Engineer: The starting design is an 80-residue minibinder against an HPr domain-containing protein from Halobacillus.

Target sequence: MNQLSSYQITLNRPLKTNQIMKVYKTISKNGCDLYLHQNQLIADAGHLPKLLSFFLFMNKEESFVMIIDGECVDDVYDEIKGEWQDHIAESTCRRKYNEDMVENETSILV

Starting binder: MKEFIKLLKKLEPEAYINRSKNEKGEKVTRFELEKKIGDRIIKIVLEKINGKPNKIYVEVSGSIDSKIVEIIKELEEILQ

Co-folded model of the target and the binder:
């Protein structure tokens, strides 16, 4: 357990089901946790029904936040960004924490 | 009722990852989405135990009245 990153993402157009499934598959393969929120909507990407519901009910005109927790956060982010491609209008890193900060704090602002 | 949800959308949330252990020694991870309304703090909490999803719920601190109870009920319906 080792790194933590947070991204603010705006979409051009809705993600296809296979693009959403890529999130689930990617974190399963890499053993990472991935969280999503937009206003009061919240999802754990490791829980597939909630992941699908997040993208179904989110406001497509507003940004959402994606948080990746694990050993290979940059690789996970790059893989997801590569799958989503031109569906992303904008993606900005909000916060990024190295292993030392994650290990030394109980509660981490993301 | 829907006016409260609109107000919550105007508030920028703060999100936290909180790590702890429970009385059984199990690792607890909480993803907390926090919004402040007046003297109240409303948290939507996604909890995992030993890396596995456990529950999702609402916590409130501060004054309790009928208005805050209505907000909790609406949030819990959204979380289902």
């Amino acid at each position: 357990m080792n790194q933590l990153s947070s991204y603010q993402i705006t979409l051009n157009r809705p993600l296809k089901t296979n693009q959403i499934m890529k999130v689930y598959k990617t974190i399963s393969k890499n053993g990472c946790d991935l969280y999503l929120h937009q206003n009061q909507l919240i999802a754990d990407a490791g829980h597939l029904p909630k992941l699908l519901s997040f993208f179904l009910f989110m406001n497509k005109e507003e940004s959402f936040v994606m948080i990746i927790d694990g050993e290979c956060v940059d690789d996970v982010y790059d893989e997801i960004k590569g799958e989503w491609q031109d569906h992303i209008a904008e993606s900005t890193c909000r916060r990024k924490y190295n292993e030392d900060m994650v290990e030394n704090e109980t509660s981490i602002l993301v | 009722m829907k006016e409260f949800i609109k107000l919550l959308k105007k508030l920028e949330p703060e999100a936290y990852i909180n790590r702890s252990k429970n009385e059984k020694g199990e690792k607890v991870t909480r993803f907390e989405l926090e919004k402040k309304i007046g003297d109240r703090i409303i948290k939507i909490v996604l909890e995992k135990i030993n890396g596995k999803p456990n529950k999702i719920y609402v916590e409130v601190s501060g004054s309790i009245d009928s208005k805050i109870v209505e907000i909790i009920k609406e949030l819990e319906e959204i979380l289902q």

How does it sit?

Analyst: The structures and binding effects here are all computed predictions, not experimental findings. The binder's first strand pairs with the target's tail, with backbone hydrogen bonds from binder A15, I17 and R19 to target V110, I108 and T106, respectively. Binder I17, F31, L33, I44 and L46 cover a patch that includes target Y35, H37, Q40 and I42. Binder K48 forms salt bridges with target D33 and D44, and the binder's C-terminal backbone hydrogen-bonds to target K50.

Engineer: Binder S61, in the fourth strand, has no lasting contact with the target. What would you expect from S61I?

Analyst: Expect roughly unchanged binding. Isoleucine makes no lasting contact either, so the added hydrophobic surface apparently has nothing on the target to cover. The starting design remains the baseline.

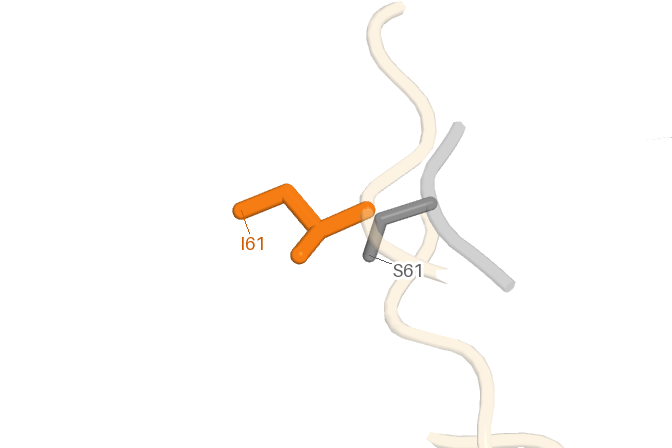
S61I, with no target residue close enough to draw; close-ups show the old side chain in gray, the new one in orange and target residues in blue. Here and below, any dashes link polar atoms that lie close in one sampled model; the text counts only contacts that most of the models share.

Engineer: Binder E14, in the first strand, grazes target L109. Is E14R a weaker or stronger partner?

Analyst: Apparently neither, in the prediction. Arginine rests against target L109, but that contact and the charge reversal bring no clear benefit, so E14 stays.

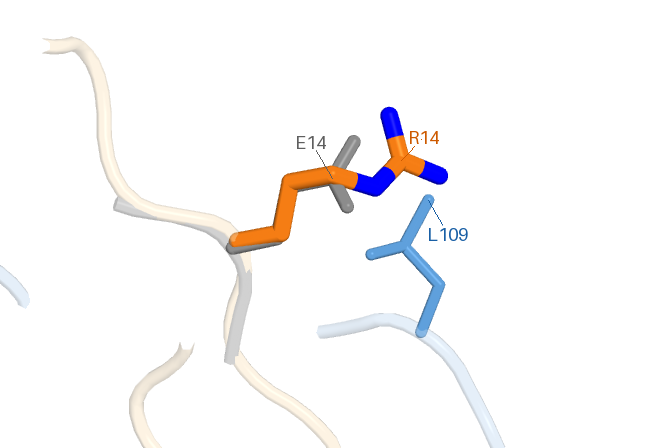
E14R beside target L109.

Engineer: Binder L75, in the second helix, lies against target Q40. What does L75M do to binding?

Analyst: Nothing notable; predicted binding holds steady. Methionine loses the contact, which suggests it contributes little. The baseline keeps leucine.

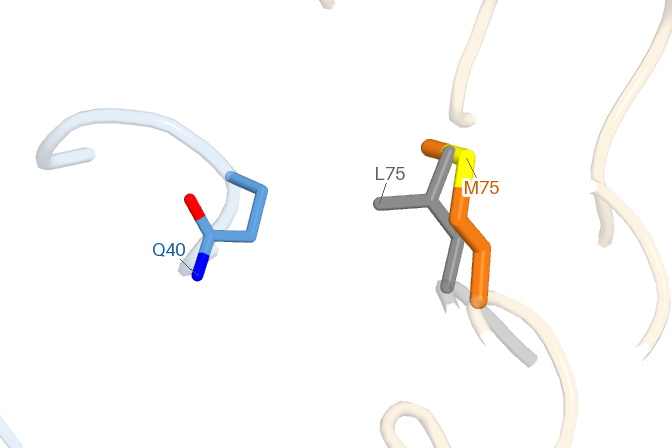
L75M with target Q40.

Engineer: In the binder's sheet, I17 touches target L4, Y35 and V110; F31 touches target Y35, H37, I42 and I67; and I44 touches target Q40 and I42. Predict the outcome of I17V+F31R+I44L.

Analyst: Complex formation is predicted to be strongly disfavoured, and the variant is dropped. There is no reliable pose to read contacts from. Burying arginine's charge among largely nonpolar side chains is a plausible cause, but the three changes come together, so none can be singled out.

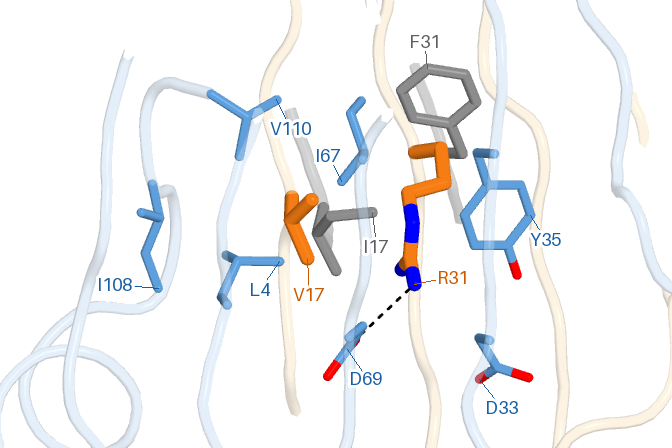
I17V and F31R with target L4, Y35, I67 and V110 among their neighbours.

Engineer: Take binder F31 alone, in the second strand against target Y35, H37, I42 and I67. Would ordering F31L give me a better binder?

Analyst: Yes, a better predicted binder, and the new baseline. Leucine keeps target Y35, I42 and I67 but gives up H37. Around it, binder A15 reaches target H37 and binder I56 reaches target I42, while binder L33 loses target Q40 and binder I44 loses target I42. A smaller, still hydrophobic side chain may let the two surfaces settle together more comfortably.

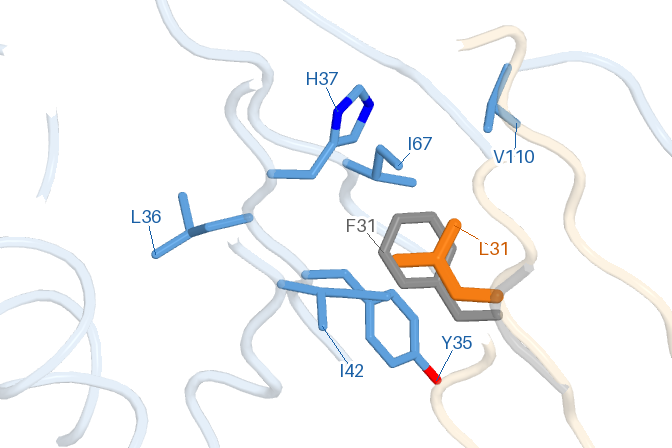
F31L among target Y35, H37, I42 and I67.

Engineer: Binder N18, in the first strand, only brushes target T106 and S107. What would you expect from N18L?

Analyst: Expect about the same binding. Leucine lies against target S107, but a small polar partner probably offers little hydrophobic reward. N18 stays.

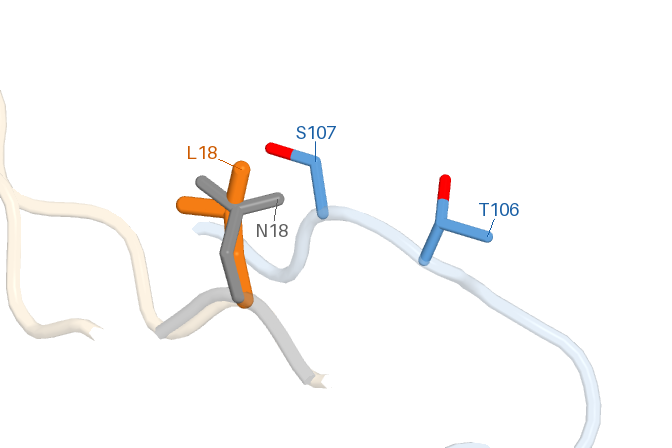
N18L beside target T106 and S107.

Engineer: Binder I56, in the fourth strand, now touches target I42 and K50. Is I56F a weaker or stronger partner?

Analyst: Weaker, it appears from the prediction, so I56 stays. Phenylalanine keeps target I42 but loses K50, while binder P13 and K35 come against target N39. The larger, rigid ring may shift the binder instead of fitting the space isoleucine fills.

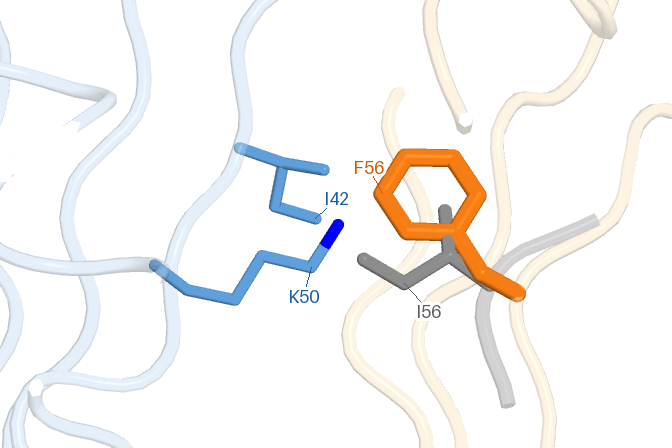
I56F with target I42 and K50.

Engineer: Binder L46, in the third strand, sits against target Y35, I42, A43 and D44. What does L46K do to binding?

Analyst: It weakens predicted binding severely and is not kept. No dependable pose emerges. Target D44 might look like a partner for lysine, but it already pairs with binder K48. The likely cost is losing leucine's fit against target Y35 and I42 while burying a charge.

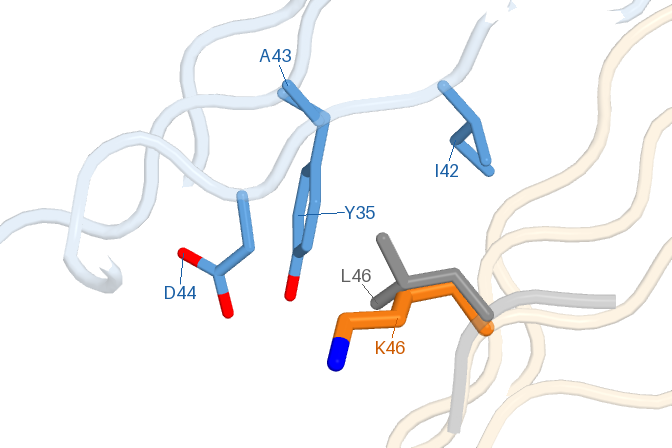
L46K with target Y35, I42, A43 and D44.

Engineer: Binder I17 touches target L4, Y35 and V110; binder L33 touches target H37 and I42; and binder L46 touches target Y35, I42, A43 and D44. Predict the outcome of I17M+L33I+L46V.

Analyst: Complex formation is predicted to be heavily disfavoured, and the baseline stands. The model cannot place this variant with confidence. All three replacements are hydrophobic, which suggests that length and branching also matter on this patch, though the loss cannot be pinned on any one change.

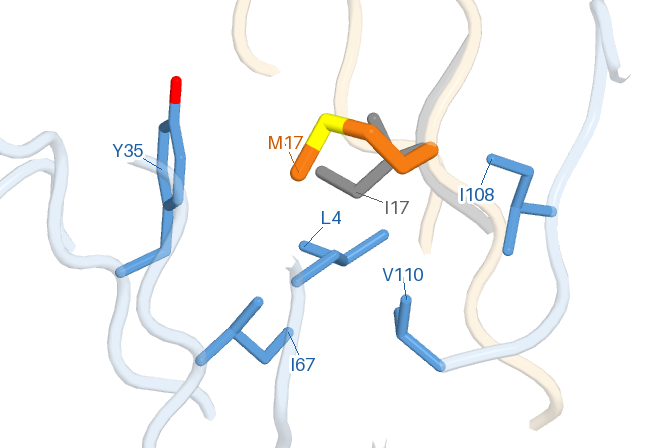
I17M, one of the three changes, with target L4, Y35, I67, I108 and V110.

Engineer: Binder A15 touches target H37 and makes a backbone hydrogen bond with target V110. Would ordering A15E give me a better binder?

Analyst: No, a worse predicted binder, so alanine stays. Glutamate keeps both contacts and adds a hydrogen bond to target H37 and a salt bridge with target R94, but binder L31 loses target I67. The new polar bonds may not repay the cost of stripping water from a carboxylate and disturbing the packing nearby.

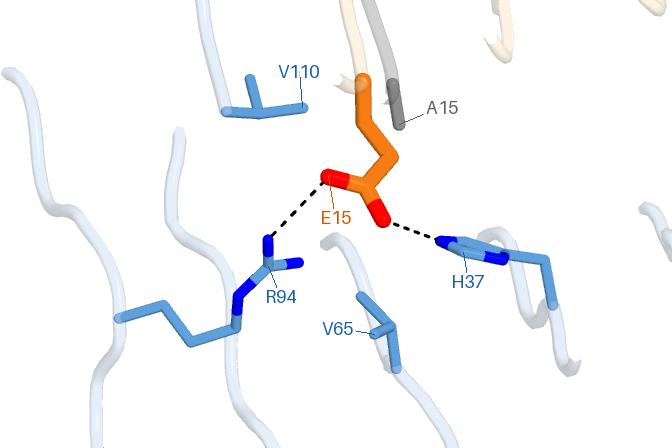
A15E with target H37, V65, R94 and V110.

Engineer: Binder R19 has a salt bridge with target D69 and a backbone hydrogen bond with target T106. What would you expect from R19N?

Analyst: Expect little change in binding. Asparagine loses both interactions and only skims target D69 and E105. Perhaps this end of the strand pairing is exposed enough for water to substitute. With no gain, R19 stays.

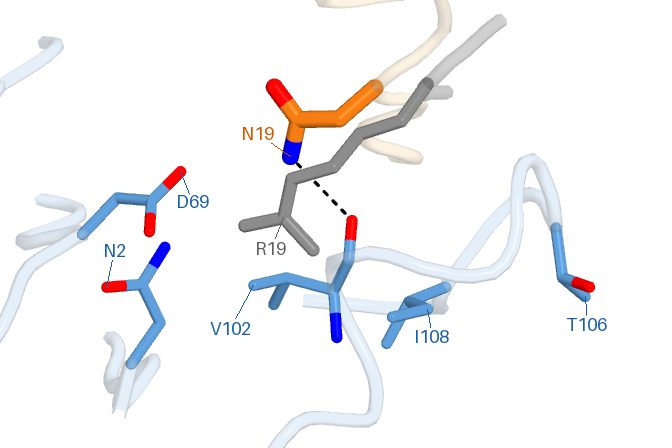
R19N near target D69, T106 and I108.

Engineer: Binder K2, in the first helix, makes no stable target contact. Is K2E a weaker or stronger partner?

Analyst: Neither, by the prediction, and K2 stays. Glutamate also remains clear of the target. Elsewhere, binder P53 slips off target H47 at no evident cost.

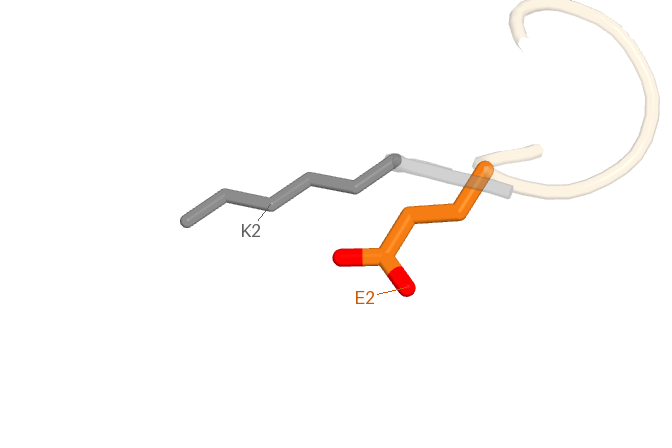
K2E, with no target residue near enough to show.

Engineer: Binder I17 rests on target L4, Y35 and V110, and its backbone bonds to target I108. What does I17T do to binding?

Analyst: It weakens predicted binding, so isoleucine stays. Threonine keeps the backbone bond and target V110 but loses L4 and Y35, while binder P13 picks up target N39. Threonine is branched like isoleucine but smaller and polar, so the strand pairing seems to need hydrophobic bulk beside it.

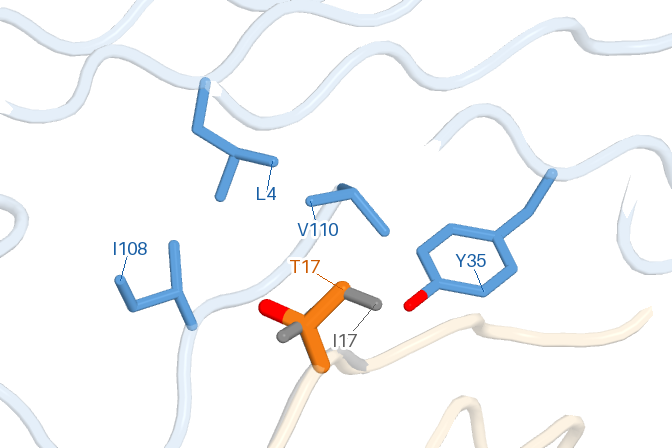
I17T with target L4, Y35, I108 and V110.

Engineer: Binder Y16 lies along target I108 and L109. Predict the outcome of Y16F.

Analyst: It is predicted to leave complex formation unaffected. Phenylalanine holds the same contacts, so the hydroxyl looks dispensable. The baseline keeps Y16.

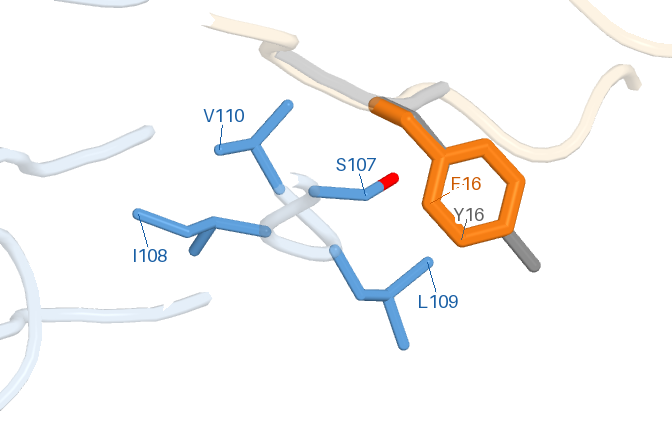
Y16F beside the target's tail, S107 to V110.

Engineer: Binder T29, in the second strand, just grazes target Y35. Would ordering T29L give me a better binder?

Analyst: No, an equivalent one in the prediction, so T29 stays. Leucine only brushes target Y35 and D69, probably too lightly to matter. Binder K48 gains a hydrogen bond to target Y35 without a clear benefit.

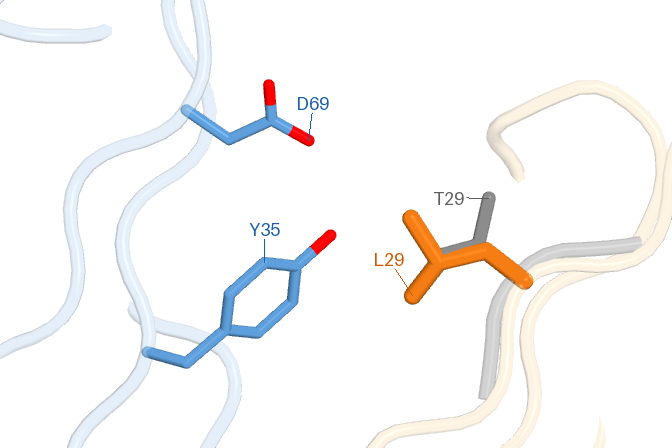
T29L near target Y35 and D69.

Engineer: Binder P53, in the fourth strand, is modelled against target H47 in the baseline. What would you expect from P53Y?

Analyst: Expect stronger binding, probably, and this becomes the baseline, together with F31L. Tyrosine keeps target H47 and also reaches K50. Its broad ring can lie against histidine and the hydrocarbon part of lysine, which plausibly extends the interface. Removing proline may also suit the strand.

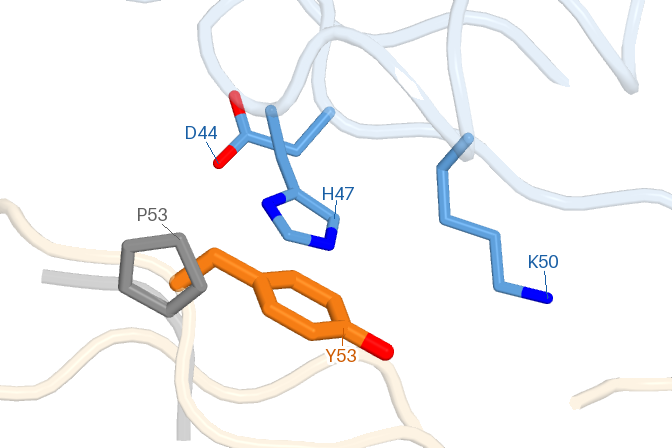
P53Y with target D44, H47 and K50.

Engineer: Binder K35, in the second strand, skims target N39 and Q40. Binder I44 touches target Q40, and binder V69, in the second helix, has no lasting target contact. Is K35S+I44V+V69K a weaker or stronger partner?

Analyst: Stronger, the prediction suggests, and all three changes join the baseline. Binder S35 hydrogen-bonds to target Q40, binder V44 still touches it, and binder K69 stays clear of the target. Binder L8 now lies against target Q40 and bonds to it through its own backbone, while binder K9 and L79 let go of it. Binder P13 meets target N39. Shorter side chains may give this target loop room to nestle in, but no single change can take the credit.

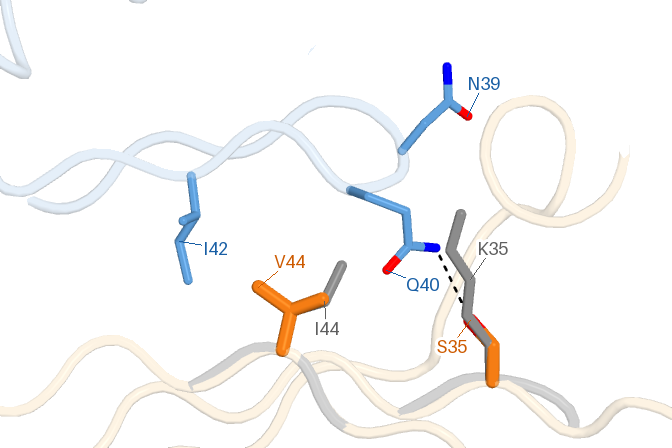
I44V and K35S with target N39, Q40 and I42.

Engineer: Binder S63, in a loop, has no persistent target contact. What does S63K do to binding?

Analyst: Predicted binding holds steady. Lysine finds no target partner either, so S63 stays.

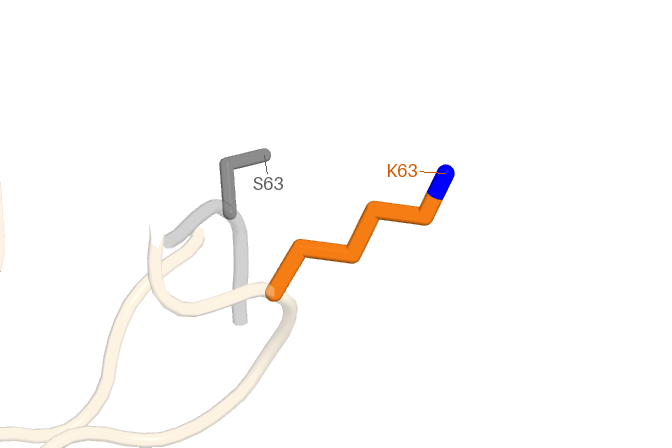
S63K, with the old binder laid onto the new pose and no target residue close enough to draw.

Engineer: Binder I72, in the second helix, has no regular contact with the target. Predict the outcome of I72V.

Analyst: Complex formation is predicted to be essentially unaffected. Valine also stays off the interface, where one carbon fewer seems to matter little. I72 stays.

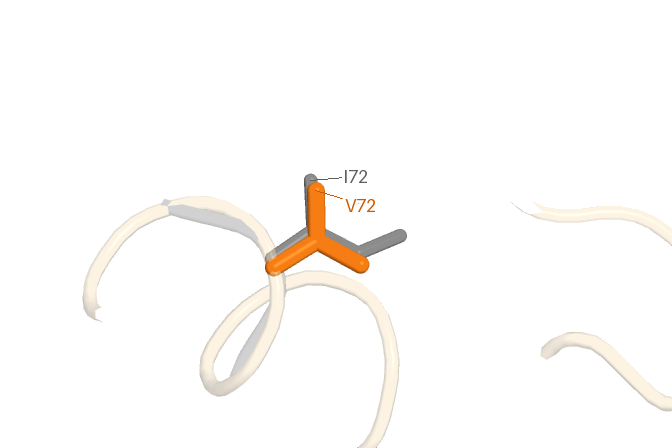
I72V, with no target residue within drawing range.

Engineer: Which design comes out best overall?

Analyst: The one carrying F31L+K35S+I44V+P53Y+V69K. It is predicted to bind far better than the starting design, with a confidently modelled interface.

Its sequence: MKEFIKLLKKLEPEAYINRSKNEKGEKVTRLELESKIGDRIIKVVLEKINGKYNKIYVEVSGSIDSKIKEIIKELEEILQ

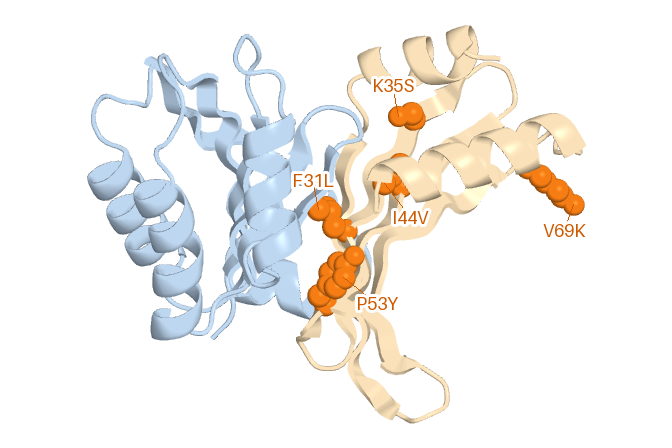
The final complex, with the target in pale blue, the binder in pale orange and the side chains that differ from the start as orange spheres.

Engineer: So what does this target want from a binder?

Analyst: The predictions favour a strand paired with the target's tail, backed by well-fitted aliphatic side chains over target Y35 and I42. On the binder, that means isoleucine at 17 and 56, leucine at 31 and 46, and a small alanine at 15. At the edges, they favour tyrosine at binder 53 against target H47 and K50, and serine at binder 35 with valine at 44 around target Q40, a pair seen only alongside V69K. Binder K48 keeps its salt bridges with target D33 and D44, though no variant tests their worth.

The predictions argue against charge at binder 15 or 46, a small polar residue at 17, a bulky ring at 56, and reshaping binder 17, 33 and 46 together. Single changes away from the target, or ones that add only a light contact at the rim, are predicted to do little. Even a new salt bridge is a poor trade when it comes with looser packing on the central hydrophobic patch.